The target was a PadR family transcriptional regulator from bacteria: MKCTKCACKGGYLEKFIQPTILKILFNEPRHGFYILSKLSESSVVDGNAPDPTGMYRMLKKMEAEGLLKSEWDKNNYSQPRRVYSITDEGRECLKEWSVTLDSYSKKINALSKEISELFKE

The starting design was a 71-residue minibinder: GKEEELKQLNREILELIMLIHDNRDMIKDIIKEAIRDPSDPEEAMRKVIKYKTRVITNLIELAIKLIKKAQ

Modelled complex:
Amino acid sequence: MKCTKCACKGGYLEKFIQPTILKILFNEPRHGFYILSKLSESSVVDGNAPDPTGMYRMLKKMEAEGLLKSEWDKNNYSQPRRVYSITDEGRECLKEWSVTLDSYSKKINALSKEISELFKE
Amino acid sequence: GKEEELKQLNREILELIMLIHDNRDMIKDIIKEAIRDPSDPEEAMRKVIKYKTRVITNLIELAIKLIKKAQ
Repeated sequence: MKCTKCACKGGYLEKFIQPTILKILFNEPRHGFYILSKLSESSVVDGNAPDPTGMYRMLKKMEAEGLLKSEWDKNNYSQPRRVYSITDEGRECLKEWSVTLDSYSKKINALSKEISELFKE
Repeated sequence: GKEEELKQLNREILELIMLIHDNRDMIKDIIKEAIRDPSDPEEAMRKVIKYKTRVITNLIELAIKLIKKAQ
């Protein structure tokens, strides 16, 4: 099947990973593996979650952008884990994402209907 | 079944890679602090060795699991 060379099989979900991470962190801090596990269970990624190196890079990028902050787990220095928290700016970003995602959903639905009409009598 | 065992092994591999990243960042932080305040270089070295040893131990444990799964 040659569809794996194009996006028609749904392989373009990278843009939705950031809002999903912000959602996972909305209520309490989490370490990176927890975030990766929850992202892998997310319907947005549907088995296309980034590998751990890519996830780590994304978390560091989001922290550099001020959407997250992180610290070392104070009570687990024998196996150190970086714990990430959403910031106030991250919460505002997530709020904007909800509006943006709603807009995307409407545009995608409209396009889907237009394409479906092409295959009707 | 075998499918569930492979999924669990994959999750363990992903967890190990995240642990490696965290330990590498901890080592970087220790080195940065030792450069900024070199009053106890032996303690800094002991910490670096501790975290490197943790990574190596976890890699060995994963390798043993992979060998067992290969039958």

The site on the target combined a helical patch, including Phe33, Leu36, Pro52 and Tyr56, with a strand-and-loop region carrying Trp72, Gln79, Pro80, Arg81 and Arg82. The binder's first helix lay across both, while its second helix met the loop around target Pro80.

All structures and binding changes here came from computational modelling of the interfaces, and none was measured. Each mutant was built on, and compared with, the best design up to that point, which I call the template.

The first mutant was Met26→Ile, on the binder's first helix, where methionine rested against target Trp72 and Pro80. Predicted binding was sharply reduced, and the model could not place the binder with confidence. A side chain that branches close to the backbone may have fitted between those two rings less well than flexible methionine.

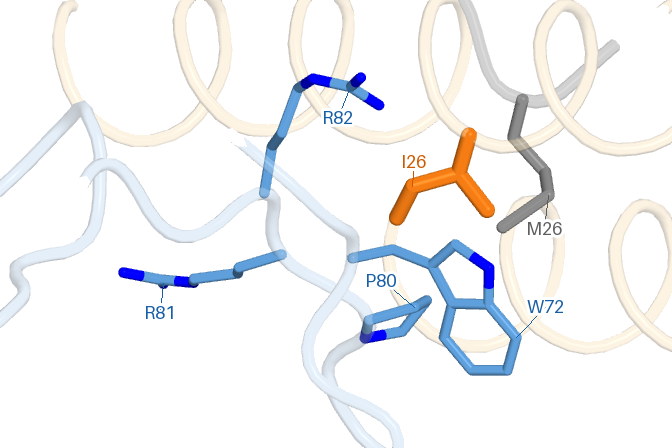
Met26→Ile near target Trp72, Pro80, Arg81 and Arg82, with the old side chain in gray, the new one in orange and target residues in blue. Only one of the repeated predictions is pictured each time, with dashes for its possible hydrogen bonds; the text counts only contacts that most of the models share.

Met18→His changed a first-helix residue that sat among target Gly32, Phe33, Pro52 and Tyr56. The calculation strongly disfavored it. There was no reliable complex to inspect, but a polar ring was plausibly a poor match for this largely nonpolar pocket.

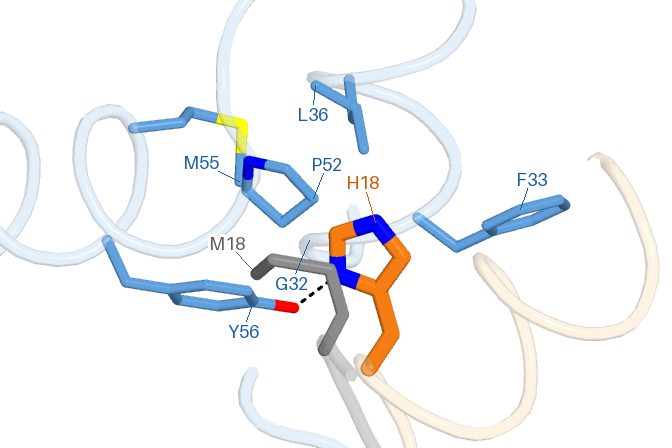
Met18→His among target Gly32, Phe33, Leu36, Pro52, Met55 and Tyr56.

On the second helix, Tyr51→Val replaced a ring that lay against target Pro80. Computed binding went down, so the starting design remained the template. The binder's placement was uncertain. Aromatic rings often stack well on proline, and valine was probably too short to stand in.

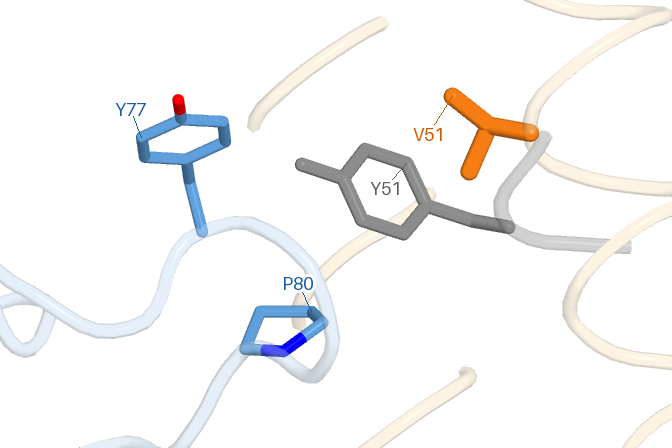
Tyr51→Val near target Tyr77 and Pro80, with the mutant laid onto the template's pose.

Leu14→Glu put a charge on the first helix where leucine touched target Phe33, Leu36 and Pro52. The swap was computed to be favorable, and this mutant became the template. Glu14 kept the same neighbors, and binder Met18 gained contact with target Met55. Glutamate's methylenes may have covered the patch while its carboxylate stayed in water, though the contacts did not clearly explain the gain.

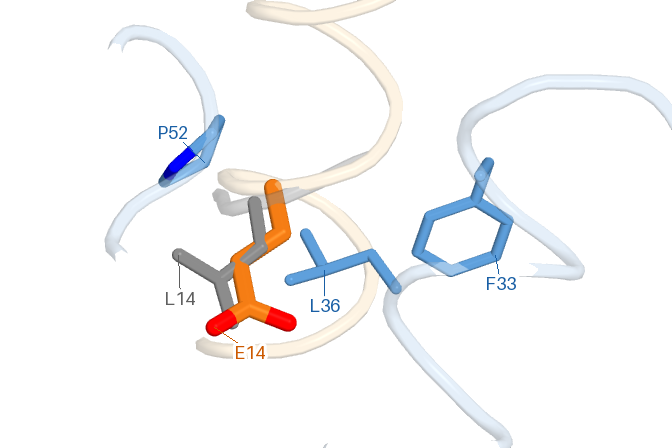
Leu14→Glu beside target Phe33, Leu36 and Pro52.

With Glu14 in place, Tyr51→Met exchanged the ring on target Pro80 for a flexible chain. By the model, this mutant was much less likely to bind. Met51 still reached the proline, but binder Asn23 lost its contact there, while binder Asp22 gained one with target Trp72. Together with the valine result, this suggested that hydrophobicity alone could not replace tyrosine's shape.

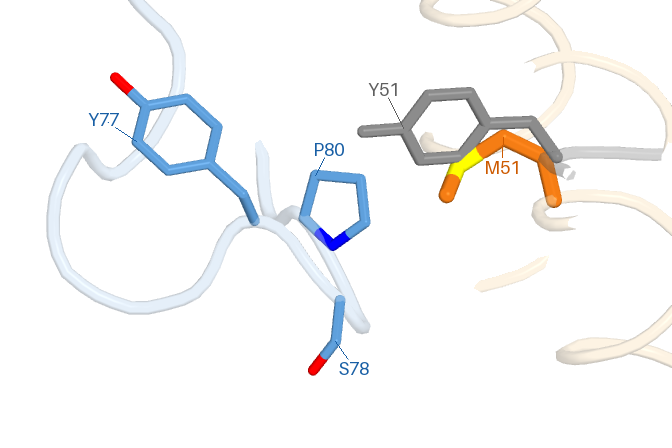
Tyr51→Met beside target Tyr77, Ser78 and Pro80.

Two first-helix swaps came together in Glu15→Met and His21→Met. Glu15 had touched target Phe33 and formed a salt bridge with Arg81, while His21 had hydrogen-bonded to target Thr53 and leaned on Tyr56. Predicted binding was reduced. Met15 retained only Phe33, and Met21 lay against target Pro52, Thr53 and Tyr56, with a backbone hydrogen bond to the tyrosine. Binder Asp22 added contacts with target Tyr56 and Trp72. Losing the salt bridge and the Thr53 bond probably outweighed these gains, but the two costs could not be separated.

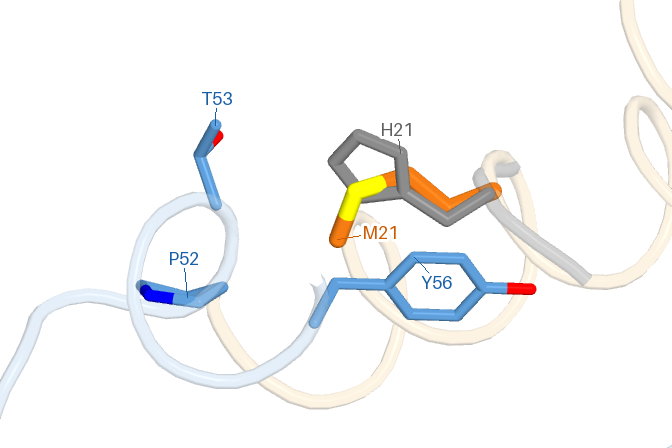
His21→Met with target Pro52, Thr53 and Tyr56.

Met18→Gln altered the residue that now contacted target Gly32, Phe33, Pro52 and Met55. Computed binding went down steeply, and no dependable bound arrangement emerged. Glutamine is close to methionine in length, so the likely problem was burying an amide among nonpolar groups.

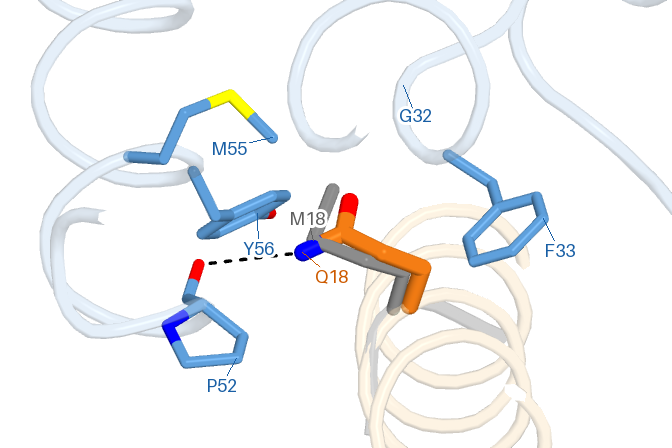
Met18→Gln among target Gly32, Phe33, Pro52, Met55 and Tyr56.

Arg11→Glu and Arg54→Glu reversed a charge on each binder helix. Arg11 had only grazed target Phe33, and Arg54 had hydrogen-bonded to the backbone of target Ser78. The pair was computed to be highly unfavorable. The binder docked differently, with Glu11 hydrogen-bonded to target Trp72 and salt-bridged to Arg82, and Glu54 close to target Asp51. Repulsion between those two acids may have contributed, although the changed docking made it hard to blame either swap.

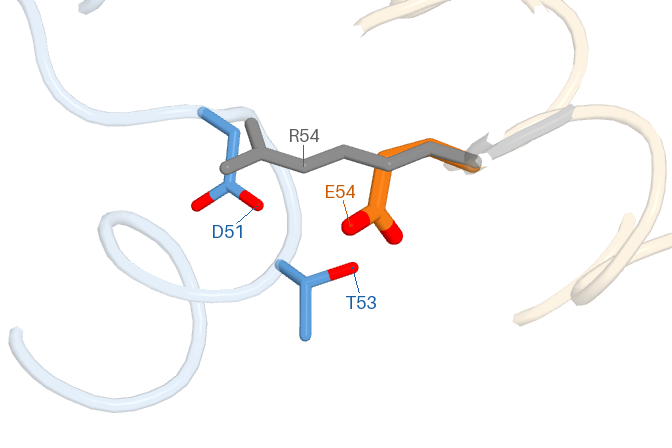
Arg54→Glu near target Asp51 and Thr53, with the template laid onto the mutant's pose.

Another mutant combined Arg11→Ile, at the fringe of target Phe33, with Glu14→His, where glutamate touched target Phe33, Leu36 and Pro52. Predicted binding was essentially unchanged, and neither swap was carried forward. Ile11 settled against Phe33, while His14 kept only Leu36 and Pro52. Binder His21 gained a backbone hydrogen bond to target Tyr56, but Glu15 lost its packing against target Arg81 and Met18 lost target Met55. The small gains and losses may have cancelled.

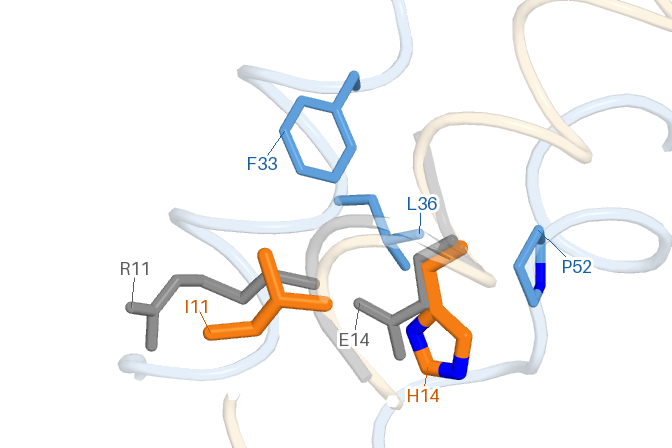
Glu14→His and Arg11→Ile beside target Phe33, Leu36 and Pro52.

Glu14→Ile and Glu15→Met removed two adjacent acids, the first lying on target Phe33, Leu36 and Pro52, the second paired with target Arg81. This mutant was heavily disfavored by the calculation, which gave no trustworthy placement for it. Both mutants containing Met15 had now fared worse, consistent with a useful salt bridge, but neither tested that swap alone.

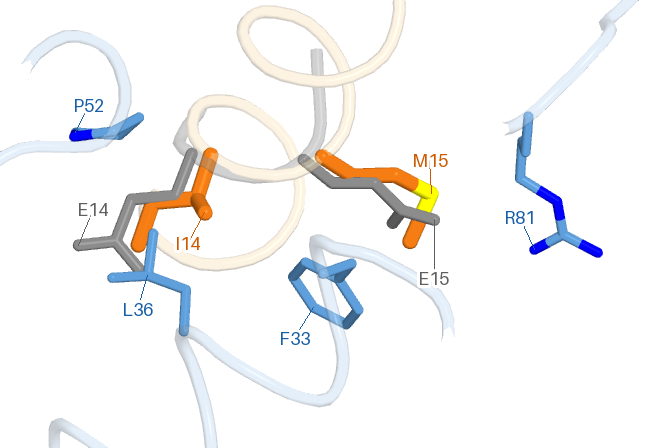
Glu14→Ile and Glu15→Met with target Phe33, Leu36, Pro52 and Arg81.

Met18→Ser shortened the side chain that reached target Gly32, Phe33, Pro52 and Met55. Predicted binding was greatly reduced, and the model did not settle on a complex. Being small and polar, serine presumably left much of the pocket empty.

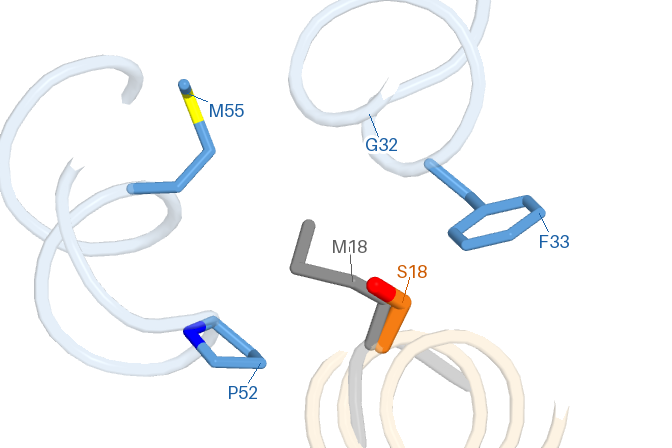
Met18→Ser near target Gly32, Phe33, Pro52 and Met55, with the mutant laid onto the template's pose.

Met18→Ser was then paired with His21→Tyr, changing both the pocket residue and the histidine bonded to target Thr53. The model rated this mutant far less likely to bind than the template, and its position was again unresolved. Serine alone had been enough for a large loss, so all that could be said of tyrosine was that it did not rescue it.

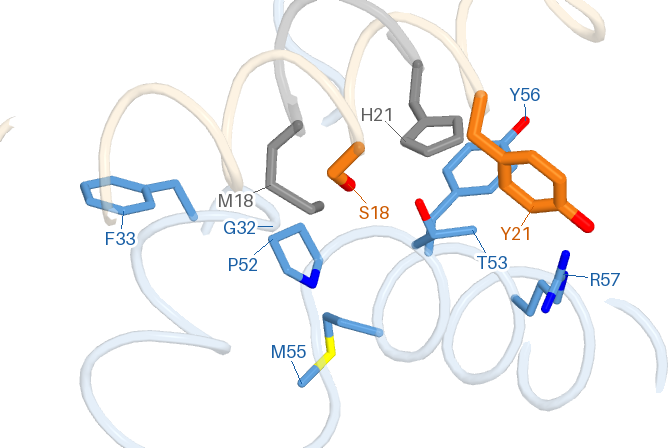
Met18→Ser and His21→Tyr near target Phe33, Pro52, Thr53 and Tyr56, with the mutant laid onto the template's pose.

Met26→Arg placed a long, charged side chain where methionine spanned target Trp72 and Pro80. Computed binding went down. Arg26 kept the tryptophan but lost the proline, and binder Asn23 and Asn58 let go of target Pro80 and Gln79, respectively. Binder Asp22 gained contact with target Trp72 and Asp25 formed a salt bridge with target Arg82, but these apparently did not offset the looser hold on the loop.

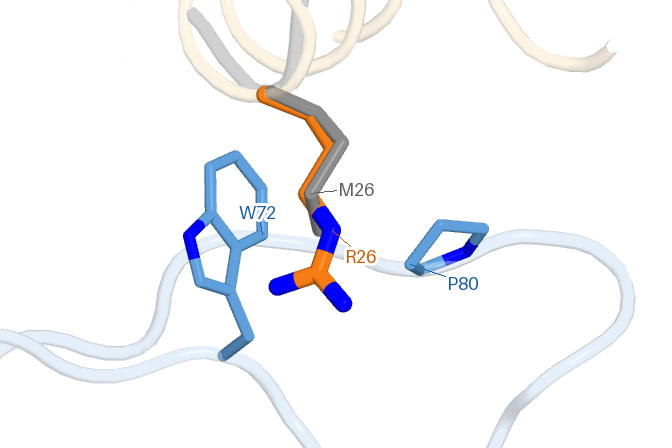
Met26→Arg beside target Trp72 and Pro80.

Tyr51→Trp and Asn58→Arg enlarged two second-helix residues, one resting on target Pro80 and the other hydrogen-bonded to target Gln79. The combination was computed to be very unfavorable. Trp51 still met Pro80, but Arg58 scarcely reached Gln79. Binder Glu14, Glu15 and Met26 lost packing against target Phe33, Arg81 and Pro80, respectively, although Asp22 gained target Trp72. Extra bulk from either swap may have nudged the first helix out of its seat.

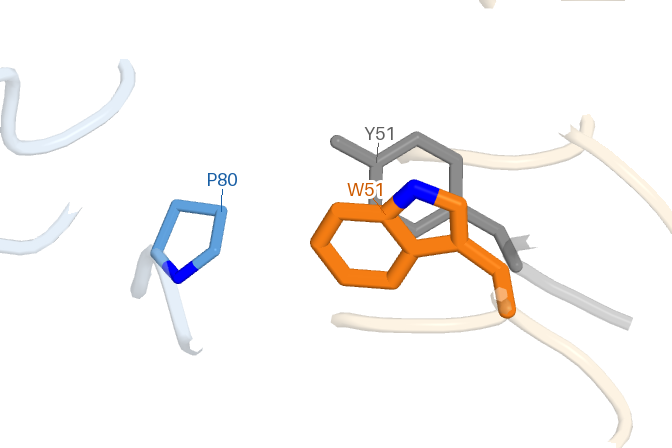
Tyr51→Trp beside target Pro80.

Glu14→His appeared next with Arg54→Asn. The glutamate had touched target Phe33, Leu36 and Pro52, and the arginine had bonded to the backbone of target Ser78. Predicted binding was improved, and both swaps entered the template. Asn54 kept the Ser78 bond in this model and added contact with target Gln79, while His14 touched Leu36 and Pro52. Binder Asp22 gained target Trp72, and Glu15 lost packing against target Arg81. The shorter asparagine may have suited the loop, since His14 had brought no net gain alongside Ile11, but neither swap was isolated.

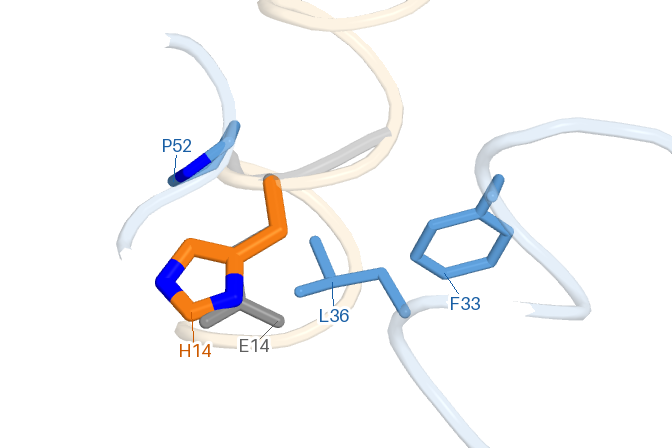
Glu14→His beside target Phe33, Leu36 and Pro52.

Met18→Phe came with Leu59→Lys. In this template Met18 touched target Gly32, Phe33 and Pro52, whereas binder Leu59, on the second helix, had no consistent target contact. The calculation favored the pair, making it the new template. Phe18 kept methionine's neighbors and also reached target Leu36, Met55 and Tyr56. Binder His14 picked up target Phe33, and Met26 picked up target Lys74. Fuller filling of the pocket by a nonpolar ring was the likeliest explanation. Lys59 made no lasting contact, although an indirect contribution could not be excluded.

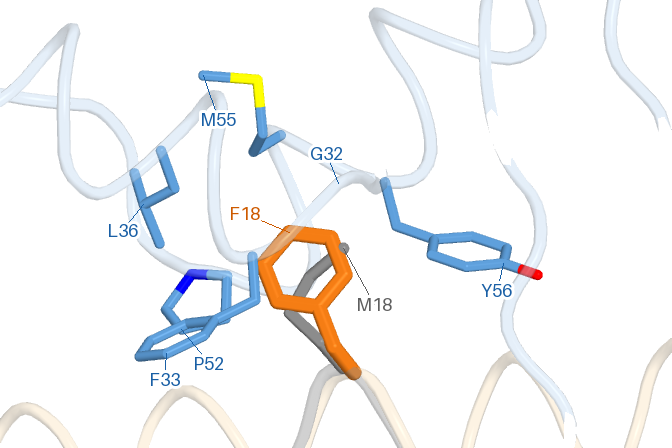
Met18→Phe among target Gly32, Phe33, Leu36, Pro52, Met55 and Tyr56.

Asp22→Ile changed a first-helix residue that hydrogen-bonded to target Tyr56 and the backbone of Arg82, and also touched target Trp72 and Arg81. By the model, the mutant was less likely to bind. Ile22 lay against target Tyr56, Trp72 and Pro80 but made neither hydrogen bond. Binder Glu15 lost its salt bridge, His14 lost target Phe33, and Phe18 traded target Pro52 for target Leu59. Hydrophobic contact seemed a poor substitute for aspartate's polar links to both halves of the site.

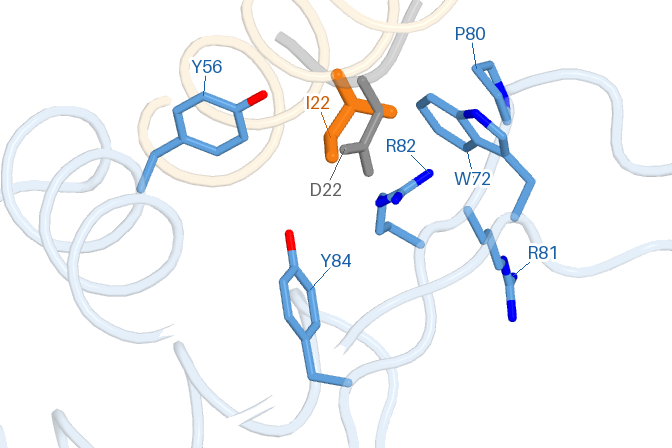
Asp22→Ile with target Tyr56, Trp72, Pro80, Arg81, Arg82 and Tyr84.

Met26→Ile was combined with Arg36→Lys, both on the first helix. Met26 now touched target Trp72, Lys74 and Pro80, while binder Arg36 had no regular partner on the target. Computed binding went down, and the template stayed as it was. Ile26 kept Trp72 and Pro80 but lost Lys74, and Lys36 remained uninvolved. Isoleucine's shorter reach was the probable cause, given that the same swap had been disfavored alone in the starting design.

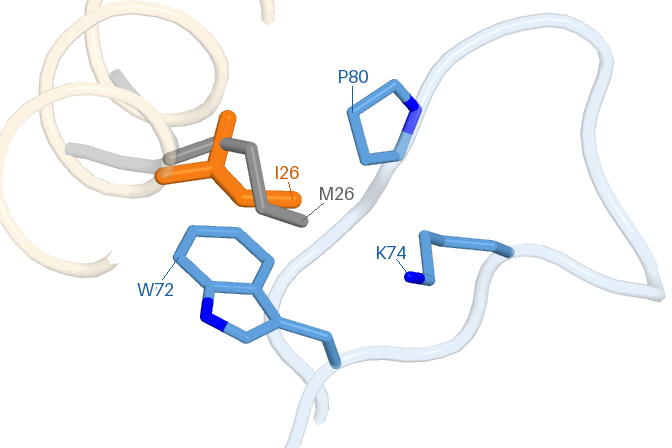
Met26→Ile beside target Trp72, Lys74 and Pro80.

The best design of the series carried Leu14→His, Met18→Phe, Arg54→Asn and Leu59→Lys relative to the start. Its predicted binding was greatly improved over that design, and its interface was modelled with confidence.

Its sequence was: GKEEELKQLNREIHELIFLIHDNRDMIKDIIKEAIRDPSDPEEAMRKVIKYKTNVITNKIELAIKLIKKAQ

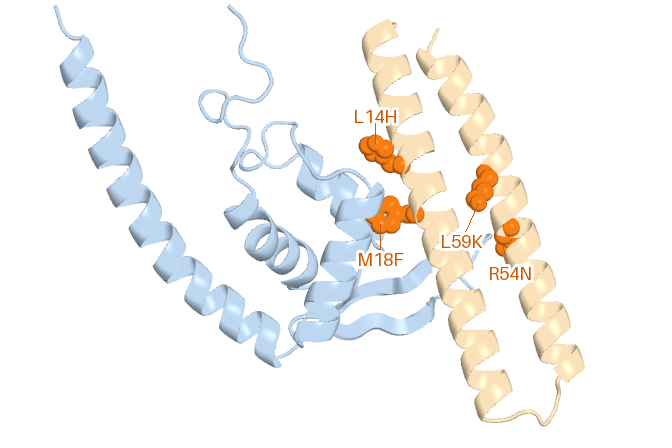
The whole final complex, with the target in pale blue, the binder in pale orange and side chains that differ from the start as orange spheres.

For this target, the predictions favored a large nonpolar side chain at binder position 18, filling the pocket lined by target Gly32, Phe33, Leu36, Pro52, Met55 and Tyr56. Methionine served, and the best design had phenylalanine. They also favored unbranched methionine at binder position 26, across target Trp72 and Pro80, and tyrosine at 51 against the same proline. Binder position 14 accepted polar glutamate or histidine despite its hydrophobic neighbors.

Around those contacts, the preferred design had matched polar partners. Binder Asp22 bonded to target Tyr56 and the Arg82 backbone, Glu15 paired with target Arg81, His21 bonded to target Thr53, and Asn54 and Asn58 met target Gln79. Of these, only Asp22 was tested alone. Binder Asp25 and Asp29 formed salt bridges with target Lys60 and Arg82 but were never varied. By the calculations, the things to avoid in the binder were small or polar residues at 18, isoleucine or arginine at 26, nonaromatic replacements at 51, added bulk at 51 and 58 together, acids at 11 and 54 together, and trading the first helix's hydrogen bonds and salt bridges for hydrophobic contact.